User: The target is a MerR family transcriptional regulator from the Terrabacteria group, possibly just one domain, and the binder is a nanobody.

Target: MRIGEVAARAGVSVRSLRYYEEQGLLRSTRNPGGQRRYPDGAVDRVGLIQQLYASGLPSRAVREILPFADSGEVSPELLDLLVAERDRLDRRLAELQDVRDRLDRCIGEAHGQVPRDH

Starting nanobody: EVQLVESGGRLVRTGGSLRLSCAASGDIRSIYIMGWFRQAPGKEREVVAEIQISINNIWHADFVKGRFTISRDNAKNTVYLQMNSLKPEDTAVYYCAAKEQGLLRPSPWHWGQGTQVTVSS

Predicted starting complex, target first:
Amino acid sequence: MRIGEVAARAGVSVRSLRYYEEQGLLRSTRNPGGQRRYPDGAVDRVGLIQQLYASGLPSRAVREILPFADSGEVSPELLDLLVAERDRLDRRLAELQDVRDRLDRCIGEAHGQVPRDH
Amino acid sequence: EVQLVESGGRLVRTGGSLRLSCAASGDIRSIYIMGWFRQAPGKEREVVAEIQISINNIWHADFVKGRFTISRDNAKNTVYLQMNSLKPEDTAVYYCAAKEQGLLRPSPWHWGQGTQVTVSS
Repeated sequence: MRIGEVAARAGVSVRSLRYYEEQGLLRSTRNPGGQRRYPDGAVDRVGLIQQLYASGLPSRAVREILPFADSGEVSPELLDLLVAERDRLDRRLAELQDVRDRLDRCIGEAHGQVPRDH
Repeated sequence: EVQLVESGGRLVRTGGSLRLSCAASGDIRSIYIMGWFRQAPGKEREVVAEIQISINNIWHADFVKGRFTISRDNAKNTVYLQMNSLKPEDTAVYYCAAKEQGLLRPSPWHWGQGTQVTVSS
């Protein structure tokens, strides 16, 4: 696949794909015309990279996780990183729940002040 | 388990239009891509169009661009394929497909039963 096709299908920019290559997360080859070419699994690889970065993992951790997807071997360091990310997400969920609960109270208060329909 | 049910395949004439639909049910919370594939007799299954649900990214294969449009009804977990300007070459079994999010392993496609589209000259 060409870089533009991967970008379109994965829903990312070409700039993001170049960045992933710079970080050692994504590999391409060059055809005789000098154009980058990606293997058939590249769209799925990009999807995984995006999700891991969205989880706040640094590039080195993402590099450790990606070979696990290929080999199935888990290092203790990888397990520690996954647990830390789960714990971070749990804290984030608690924060969002607090925000939602505060908004619910505001909505309830506003309902008491709005004239009823009909 | 994810279940996919296609409908709408039928015989149409060249230049005609057809709309396929696919309803997803079961354990669908982890699905991040839905799409359409097709398989003509004696040929390999090929991707026609995809939609990434969380970011609403839409992609169409080059051989259907300008003719086919994938869309999704978020409330009903249903995807559609609007097929316009149909050609005899579009004759195939059309499969609805869904892919689960796989952070640590490859995710296989889930497949529907398929619906036959036949385009007569």

What is the site like?

Expert: It is mostly helical, with a few loop residues, and mixes charged, polar and hydrophobic side chains. The starting nanobody, our first template, has no reliable placement on the target. Every structure and outcome here is computed, not measured. Numbering runs sequentially along each chain.

User: What is your verdict on the CDR2 mutations Gln52Asp/Ser54Arg/Asn56Asp?

Expert: Unfavourable; predicted binding goes down. Three neutral side chains become charged, but neither design docks convincingly, so contacts cannot explain it.

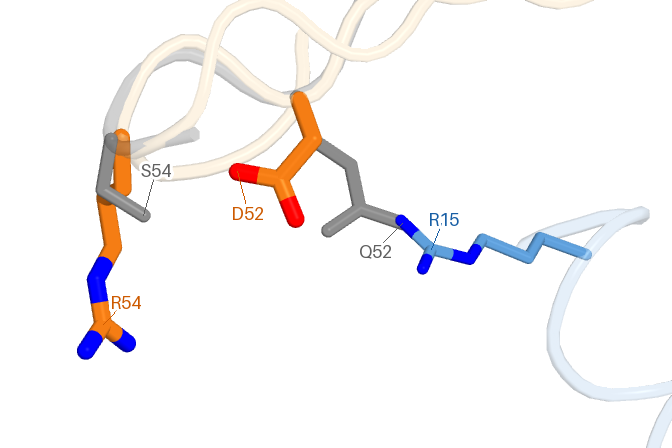
Gln52Asp/Ser54Arg near target Arg15, template overlaid on the candidate's pose, with old side chains gray, new ones orange and target residues blue. These views use one predicted model apiece and draw its polar contacts as dashes; the description keeps to bonds found in a majority of the models.

User: Is Ser30Gly/Gln52Asn/Gly102Arg an upgrade?

Expert: No, more of a predicted sidegrade. In CDR3, Arg102 grazes target Leu48 and Gln51, while binder Gly30 and Asn52 make no lasting contact. The template stays.

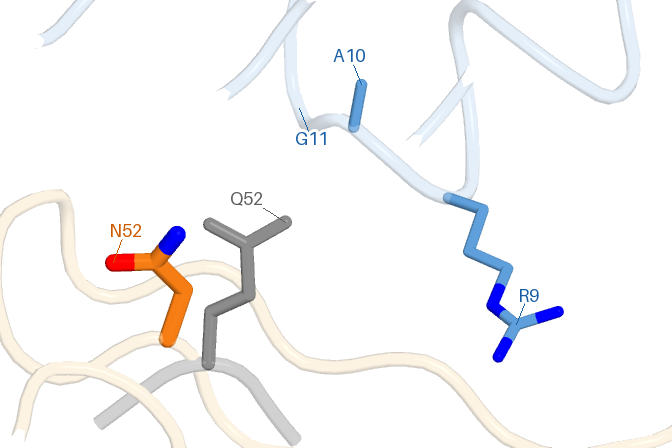
Gln52Asn beside target Arg9, Ala10 and Gly11.

User: Does Lys99Gln/Leu104Asp/Arg105Ser weaken binding?

Expert: Yes, it is predicted to. CDR3 gives up two positive charges and trades a hydrophobic side chain for an acid. Without a dependable pose, the cause is unclear.

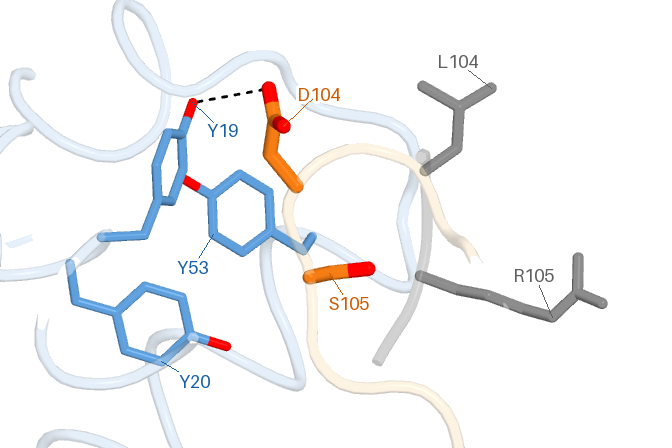
Leu104Asp/Arg105Ser near target Tyr19, Tyr20 and Tyr53, template overlaid on the candidate's pose.

User: How would you judge Tyr32Asn/Asn57Phe?

Expert: Unfavourable; modelled binding drops. CDR1 loses an aromatic ring and CDR2 gains one, and placement remains uncertain.

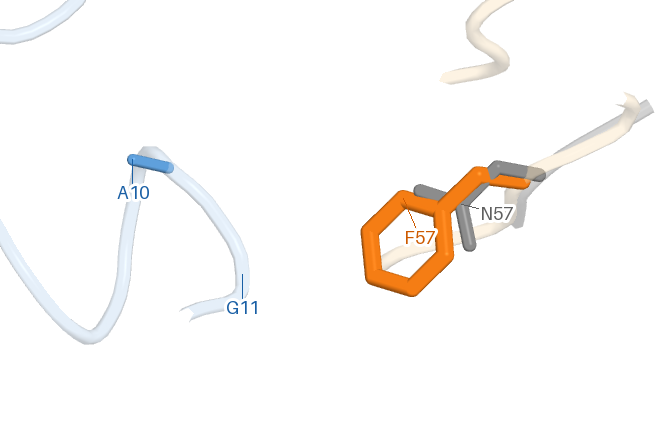
Asn57Phe near target Ala10 and Gly11, template overlaid on the candidate's pose.

User: Would Ile31Phe/Ile33Val/Gly102Ser be an upgrade?

Expert: No, predicted binding is about level. The resized CDR1 side chains find no consistent partner, and binder Ser102 only brushes target Leu48 and Gln51.

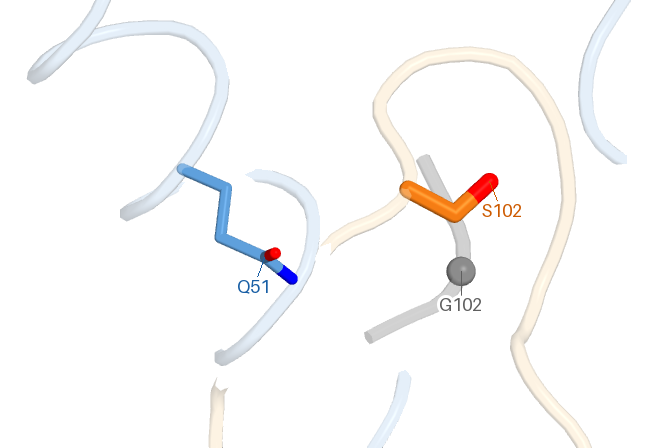
Gly102Ser beside target Gln51.

User: Does Gln101His/Gly102Val make a weaker binder?

Expert: Yes, weaker in the prediction. Valine restricts a backbone more than glycine does, but there is no trustworthy pose to link that to the result.

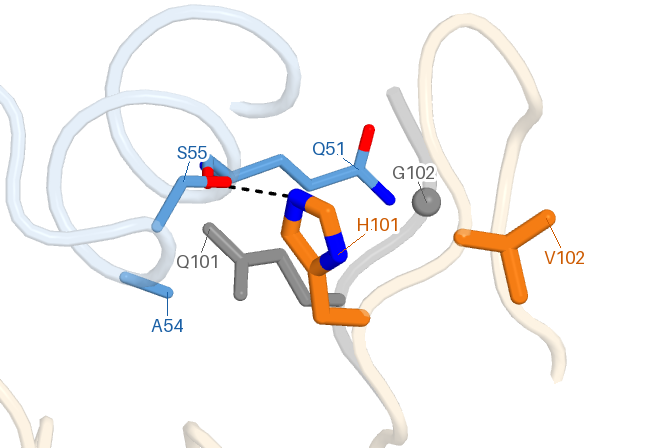
Gln101His/Gly102Val near target Gln51, Ala54 and Ser55, template overlaid on the candidate's pose.

User: Your verdict on Glu50Trp/Gln52Tyr/Asn57Leu?

Expert: Unfavourable; computed binding falls. A bulkier, more hydrophobic CDR2 still finds no definite position, and the starting design remains the template.

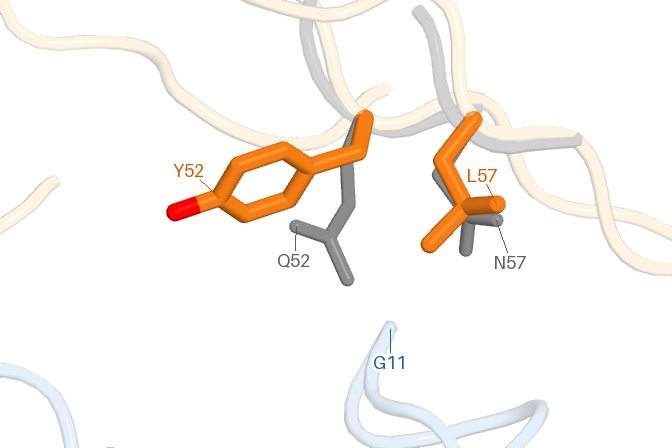
Gln52Tyr/Asn57Leu near target Gly11, template overlaid on the candidate's pose.

User: Is Ser30Asn/Pro106Leu an upgrade?

Expert: Yes, a predicted upgrade, and the new template. The nanobody now settles with Leu106 of CDR3 against target Asp44 and Leu48, while its Asn30 has no regular partner. Leucine offers a longer hydrophobic reach and frees the backbone from proline's ring. That plausibly helps, though neither mutation is tested alone.

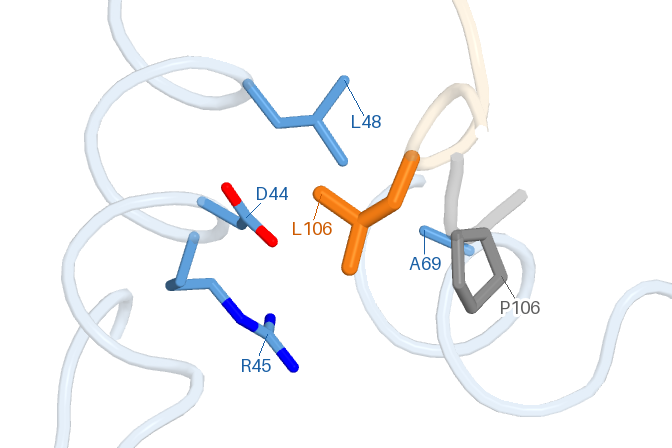
Pro106Leu among target Asp44, Arg45, Leu48 and Ala69.

User: Does Tyr32Ala/Ile55Arg/Arg105Gly weaken binding?

Expert: Yes, predicted binding is far weaker, and the pose becomes unreliable. In the template, Tyr32 grazes target Gln51, Ile55 rests on target Gly11, and Arg105 lies against target Ala69 and Gly72, hydrogen-bonding to the latter's backbone. Trimming two side chains and charging the third may remove several supports together.

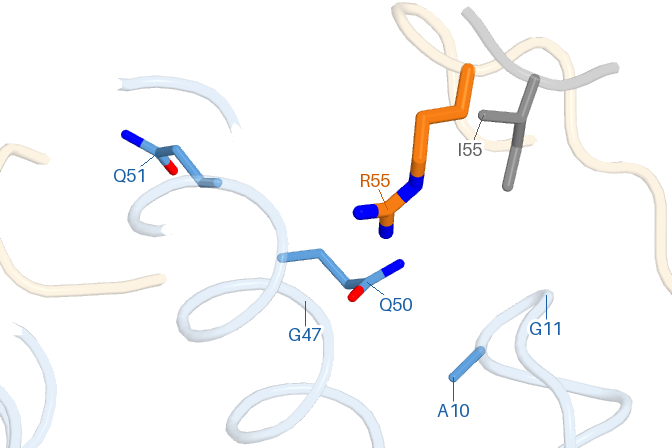
Ile55Arg with target Ala10, Gly11, Gln50 and Gln51.

User: What verdict does Tyr32Phe/Gln52Phe/Leu103Gly get?

Expert: Very unfavourable; modelled binding plunges, leaving no clear pose. Binder Gln52 hydrogen-bonds to the backbone of target Arg9 and Ala10, which a phenyl ring cannot do. Binder Tyr32 and Leu103 make only light contacts around target Gln51, though glycine might also loosen CDR3.

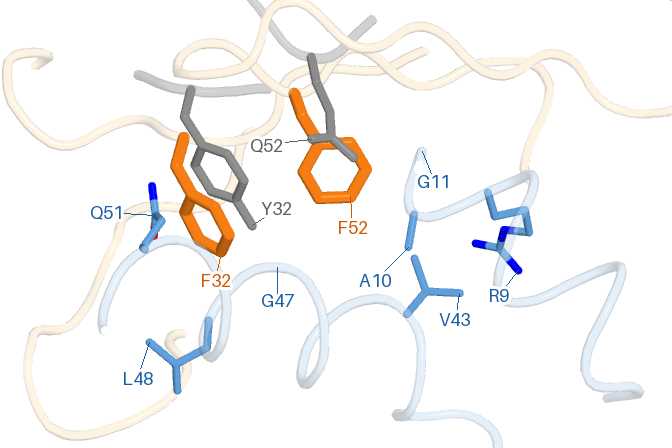
Tyr32Phe/Gln52Phe with target Arg9, Ala10, Leu48 and Gln51.

User: Is Gln52Asn/Trp59Tyr/Gln101Glu an upgrade?

Expert: Yes, a computed upgrade, so this candidate becomes the template. The shorter Asn52 gives up glutamine's hydrogen bonds, while Tyr59 keeps the packing on target Ala8 and Arg9, and Glu101 that on target Gln51. Binder Arg105 loses its bond to target Gly72, but Leu104 now meets target Ile65, and Leu106 adds packing and a backbone-to-backbone hydrogen bond with target Ala69. A better-seated CDR3 may outweigh the losses.

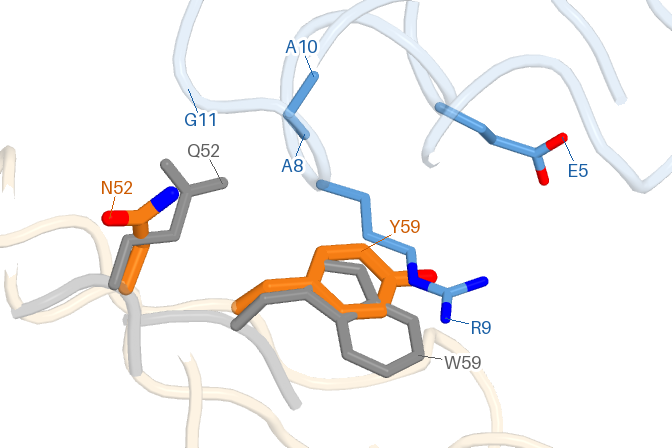
Gln52Asn/Trp59Tyr beside target Ala8, Arg9 and Ala10.

User: Does Asn57Tyr/Tyr59Gly/Leu106Val make a weaker binder?

Expert: Yes, much weaker by prediction, with no secure placement. In the template, Asn57 hydrogen-bonds to the target's Ala8 backbone, Tyr59 covers target Ala8 and Arg9, and Leu106 spans target Asp44, Leu48 and Ala69. Enlarging the first, deleting the second's ring and shortening the third probably disturbs both patches.

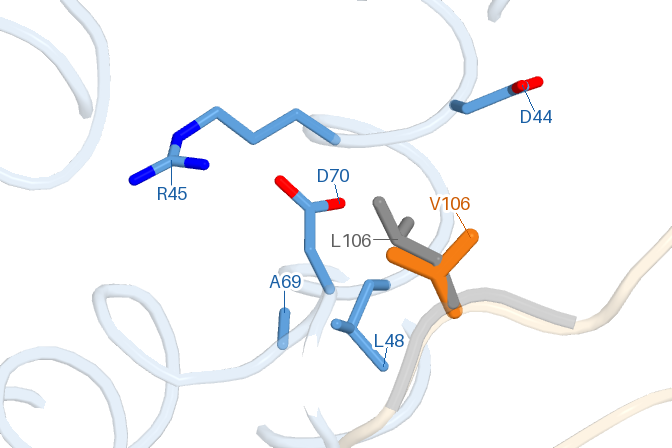
Leu106Val near target Asp44, Leu48 and Ala69, candidate overlaid on the template's pose.

User: How do you rate Tyr59Asp/Gly102Leu/Trp109Arg?

Expert: Strongly unfavourable; predicted binding falls steeply and docking turns uncertain. Aspartate cannot match the ring's broad surface against target Ala8 and Arg9. Leucine may disturb binder Gly102's backbone hydrogen bond to target Gln51, while the outgoing Trp109 only skims target Arg9 and Asp44. Their effects cannot be separated.

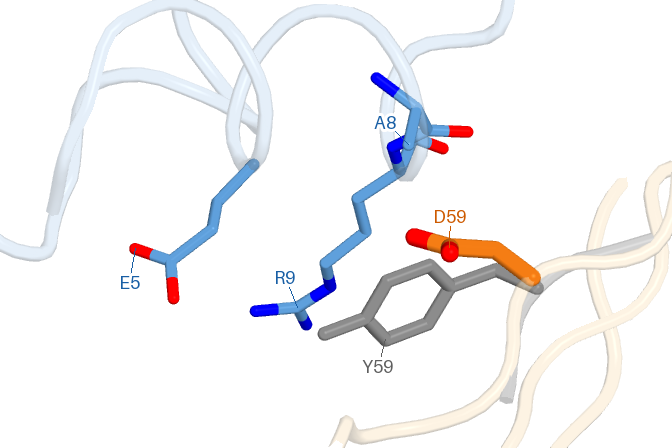
Tyr59Asp near target Glu5, Ala8 and Arg9, candidate overlaid on the template's pose.

User: Is Tyr59Trp/Gly102Arg/Leu103Pro an upgrade?

Expert: Yes, a modelled upgrade, and all three carry forward. The restored Trp59 covers target Ala8 and Arg9 as tyrosine does. Binder Arg102 exchanges glycine's hydrogen bond for glancing contact with target Leu48 and Gln51, and Pro103 loses leucine's faint contacts. These changes do not explain the gain; proline might stiffen the loop usefully.

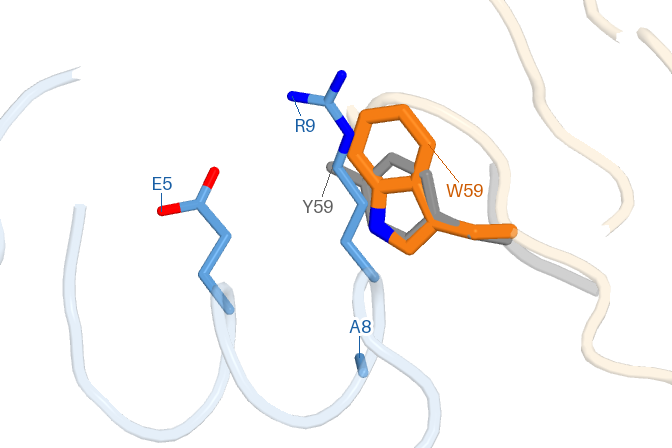
Tyr59Trp beside target Glu5, Ala8 and Arg9.

User: Does Ser107Pro/Pro108Lys/Trp109Lys weaken binding?

Expert: No, it is predicted to strengthen it, giving a new template. Pro107 rests on target Asp44, where serine has no stable contact. Lys109 replaces a ring that grazes target Arg9 and forms a salt bridge with Asp44, while Lys108 stays unengaged. Matching that acid may offset the costs: binder Tyr32 loses a hydrogen bond to target Gln51, binder Glu50 and Arg105 lose some packing, and binder Lys99 approaches the similarly charged target Arg9.

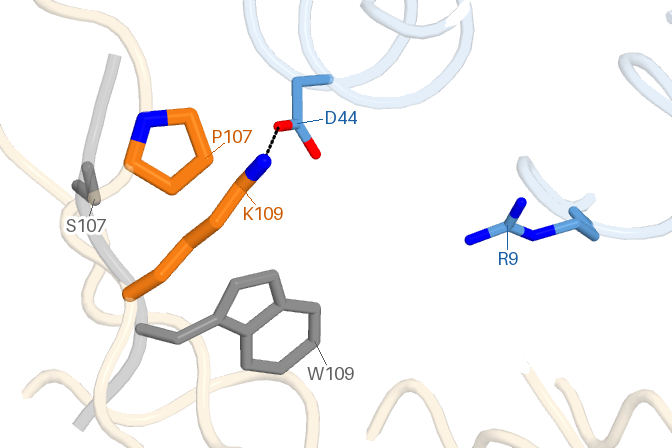
Ser107Pro/Trp109Lys with target Arg9 and Asp44.

User: What is the verdict on Glu101Leu/Leu104Ile/Leu106Met?

Expert: Unfavourable; expected binding goes down. Binder residue 101 shifts from target Gln51 to Gly47. Ile104 merely brushes target Ile65 and Leu82, where leucine packs. Met106 keeps target Asp44 and reaches Arg45, but loses Leu48 and the Ala69 hydrogen bond. Binder Asn57 also loses contacts. Shape seems to matter here as well as hydrophobicity.

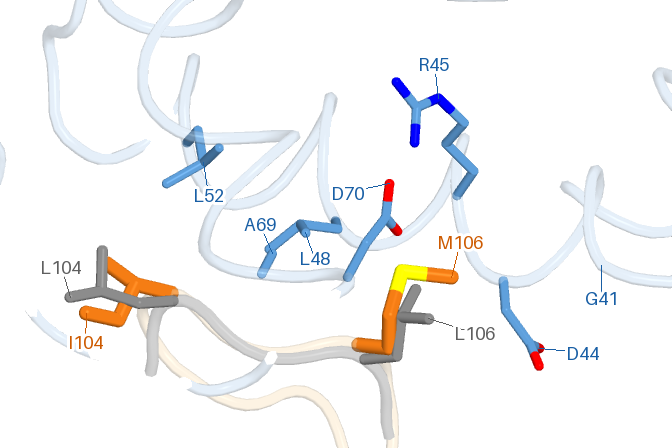
Leu104Ile/Leu106Met among target Asp44, Arg45, Leu48 and Ala69.

User: Is Glu50Asp/Lys99Leu/Arg105Ile an upgrade?

Expert: No, a large predicted downgrade, without a credible pose. The template's Glu50 and Lys99 form salt bridges with target Arg9 and Asp44 respectively, and its Arg105 rests on target Gly72. Aspartate may fall short, and leucine removes the attraction to Asp44 along with any repulsion from Arg9.

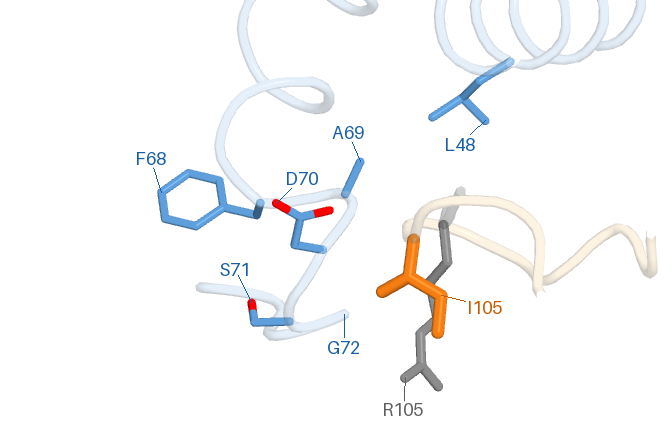
Arg105Ile near target Ala69, Ser71 and Gly72, candidate overlaid on the template's pose.

User: Which design comes out best?

Expert: The one carrying Ser30Asn/Gln52Asn/Gln101Glu/Gly102Arg/Leu103Pro/Pro106Leu/Ser107Pro/Pro108Lys/Trp109Lys. Its predicted binding is far better than the start's, with a confidently modelled interface.

Final nanobody: EVQLVESGGRLVRTGGSLRLSCAASGDIRNIYIMGWFRQAPGKEREVVAEINISINNIWHADFVKGRFTISRDNAKNTVYLQMNSLKPEDTAVYYCAAKEERPLRLPKKHWGQGTQVTVSS

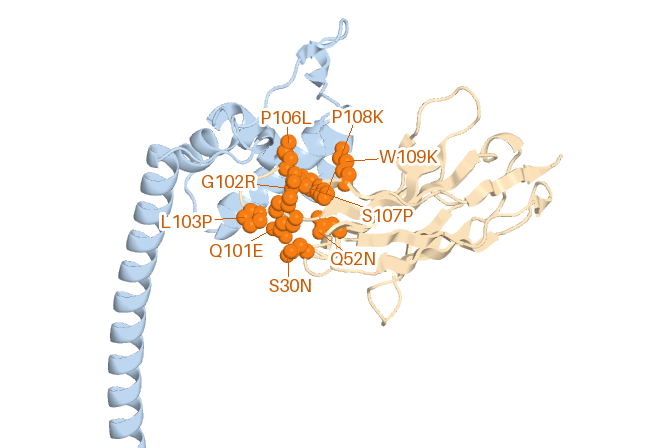
The final complex, target pale blue and binder pale orange, with side chains that differ from the start as orange spheres.

User: What does this target want from a binder?

Expert: The predictions favour leucines at binder positions 104 and 106, the first against target Ile65 and Leu82, the second against target Asp44 and Leu48 with a backbone bond to Ala69. They also favour complementary charges: binder Lys99 and Lys109 at target Asp44, alongside Pro107, and binder Glu50 at target Arg9. In CDR2, they prefer an aromatic residue at 59 over target Ala8 and Arg9, Asn57 bonding to that backbone, and Ile55 on target Gly11.

They disfavour candidates that strip that ring, reshape those leucines, replace binder Asn57 or Arg105, or disrupt the salt bridges. Since mutations come in groups, each single-position preference remains an inference.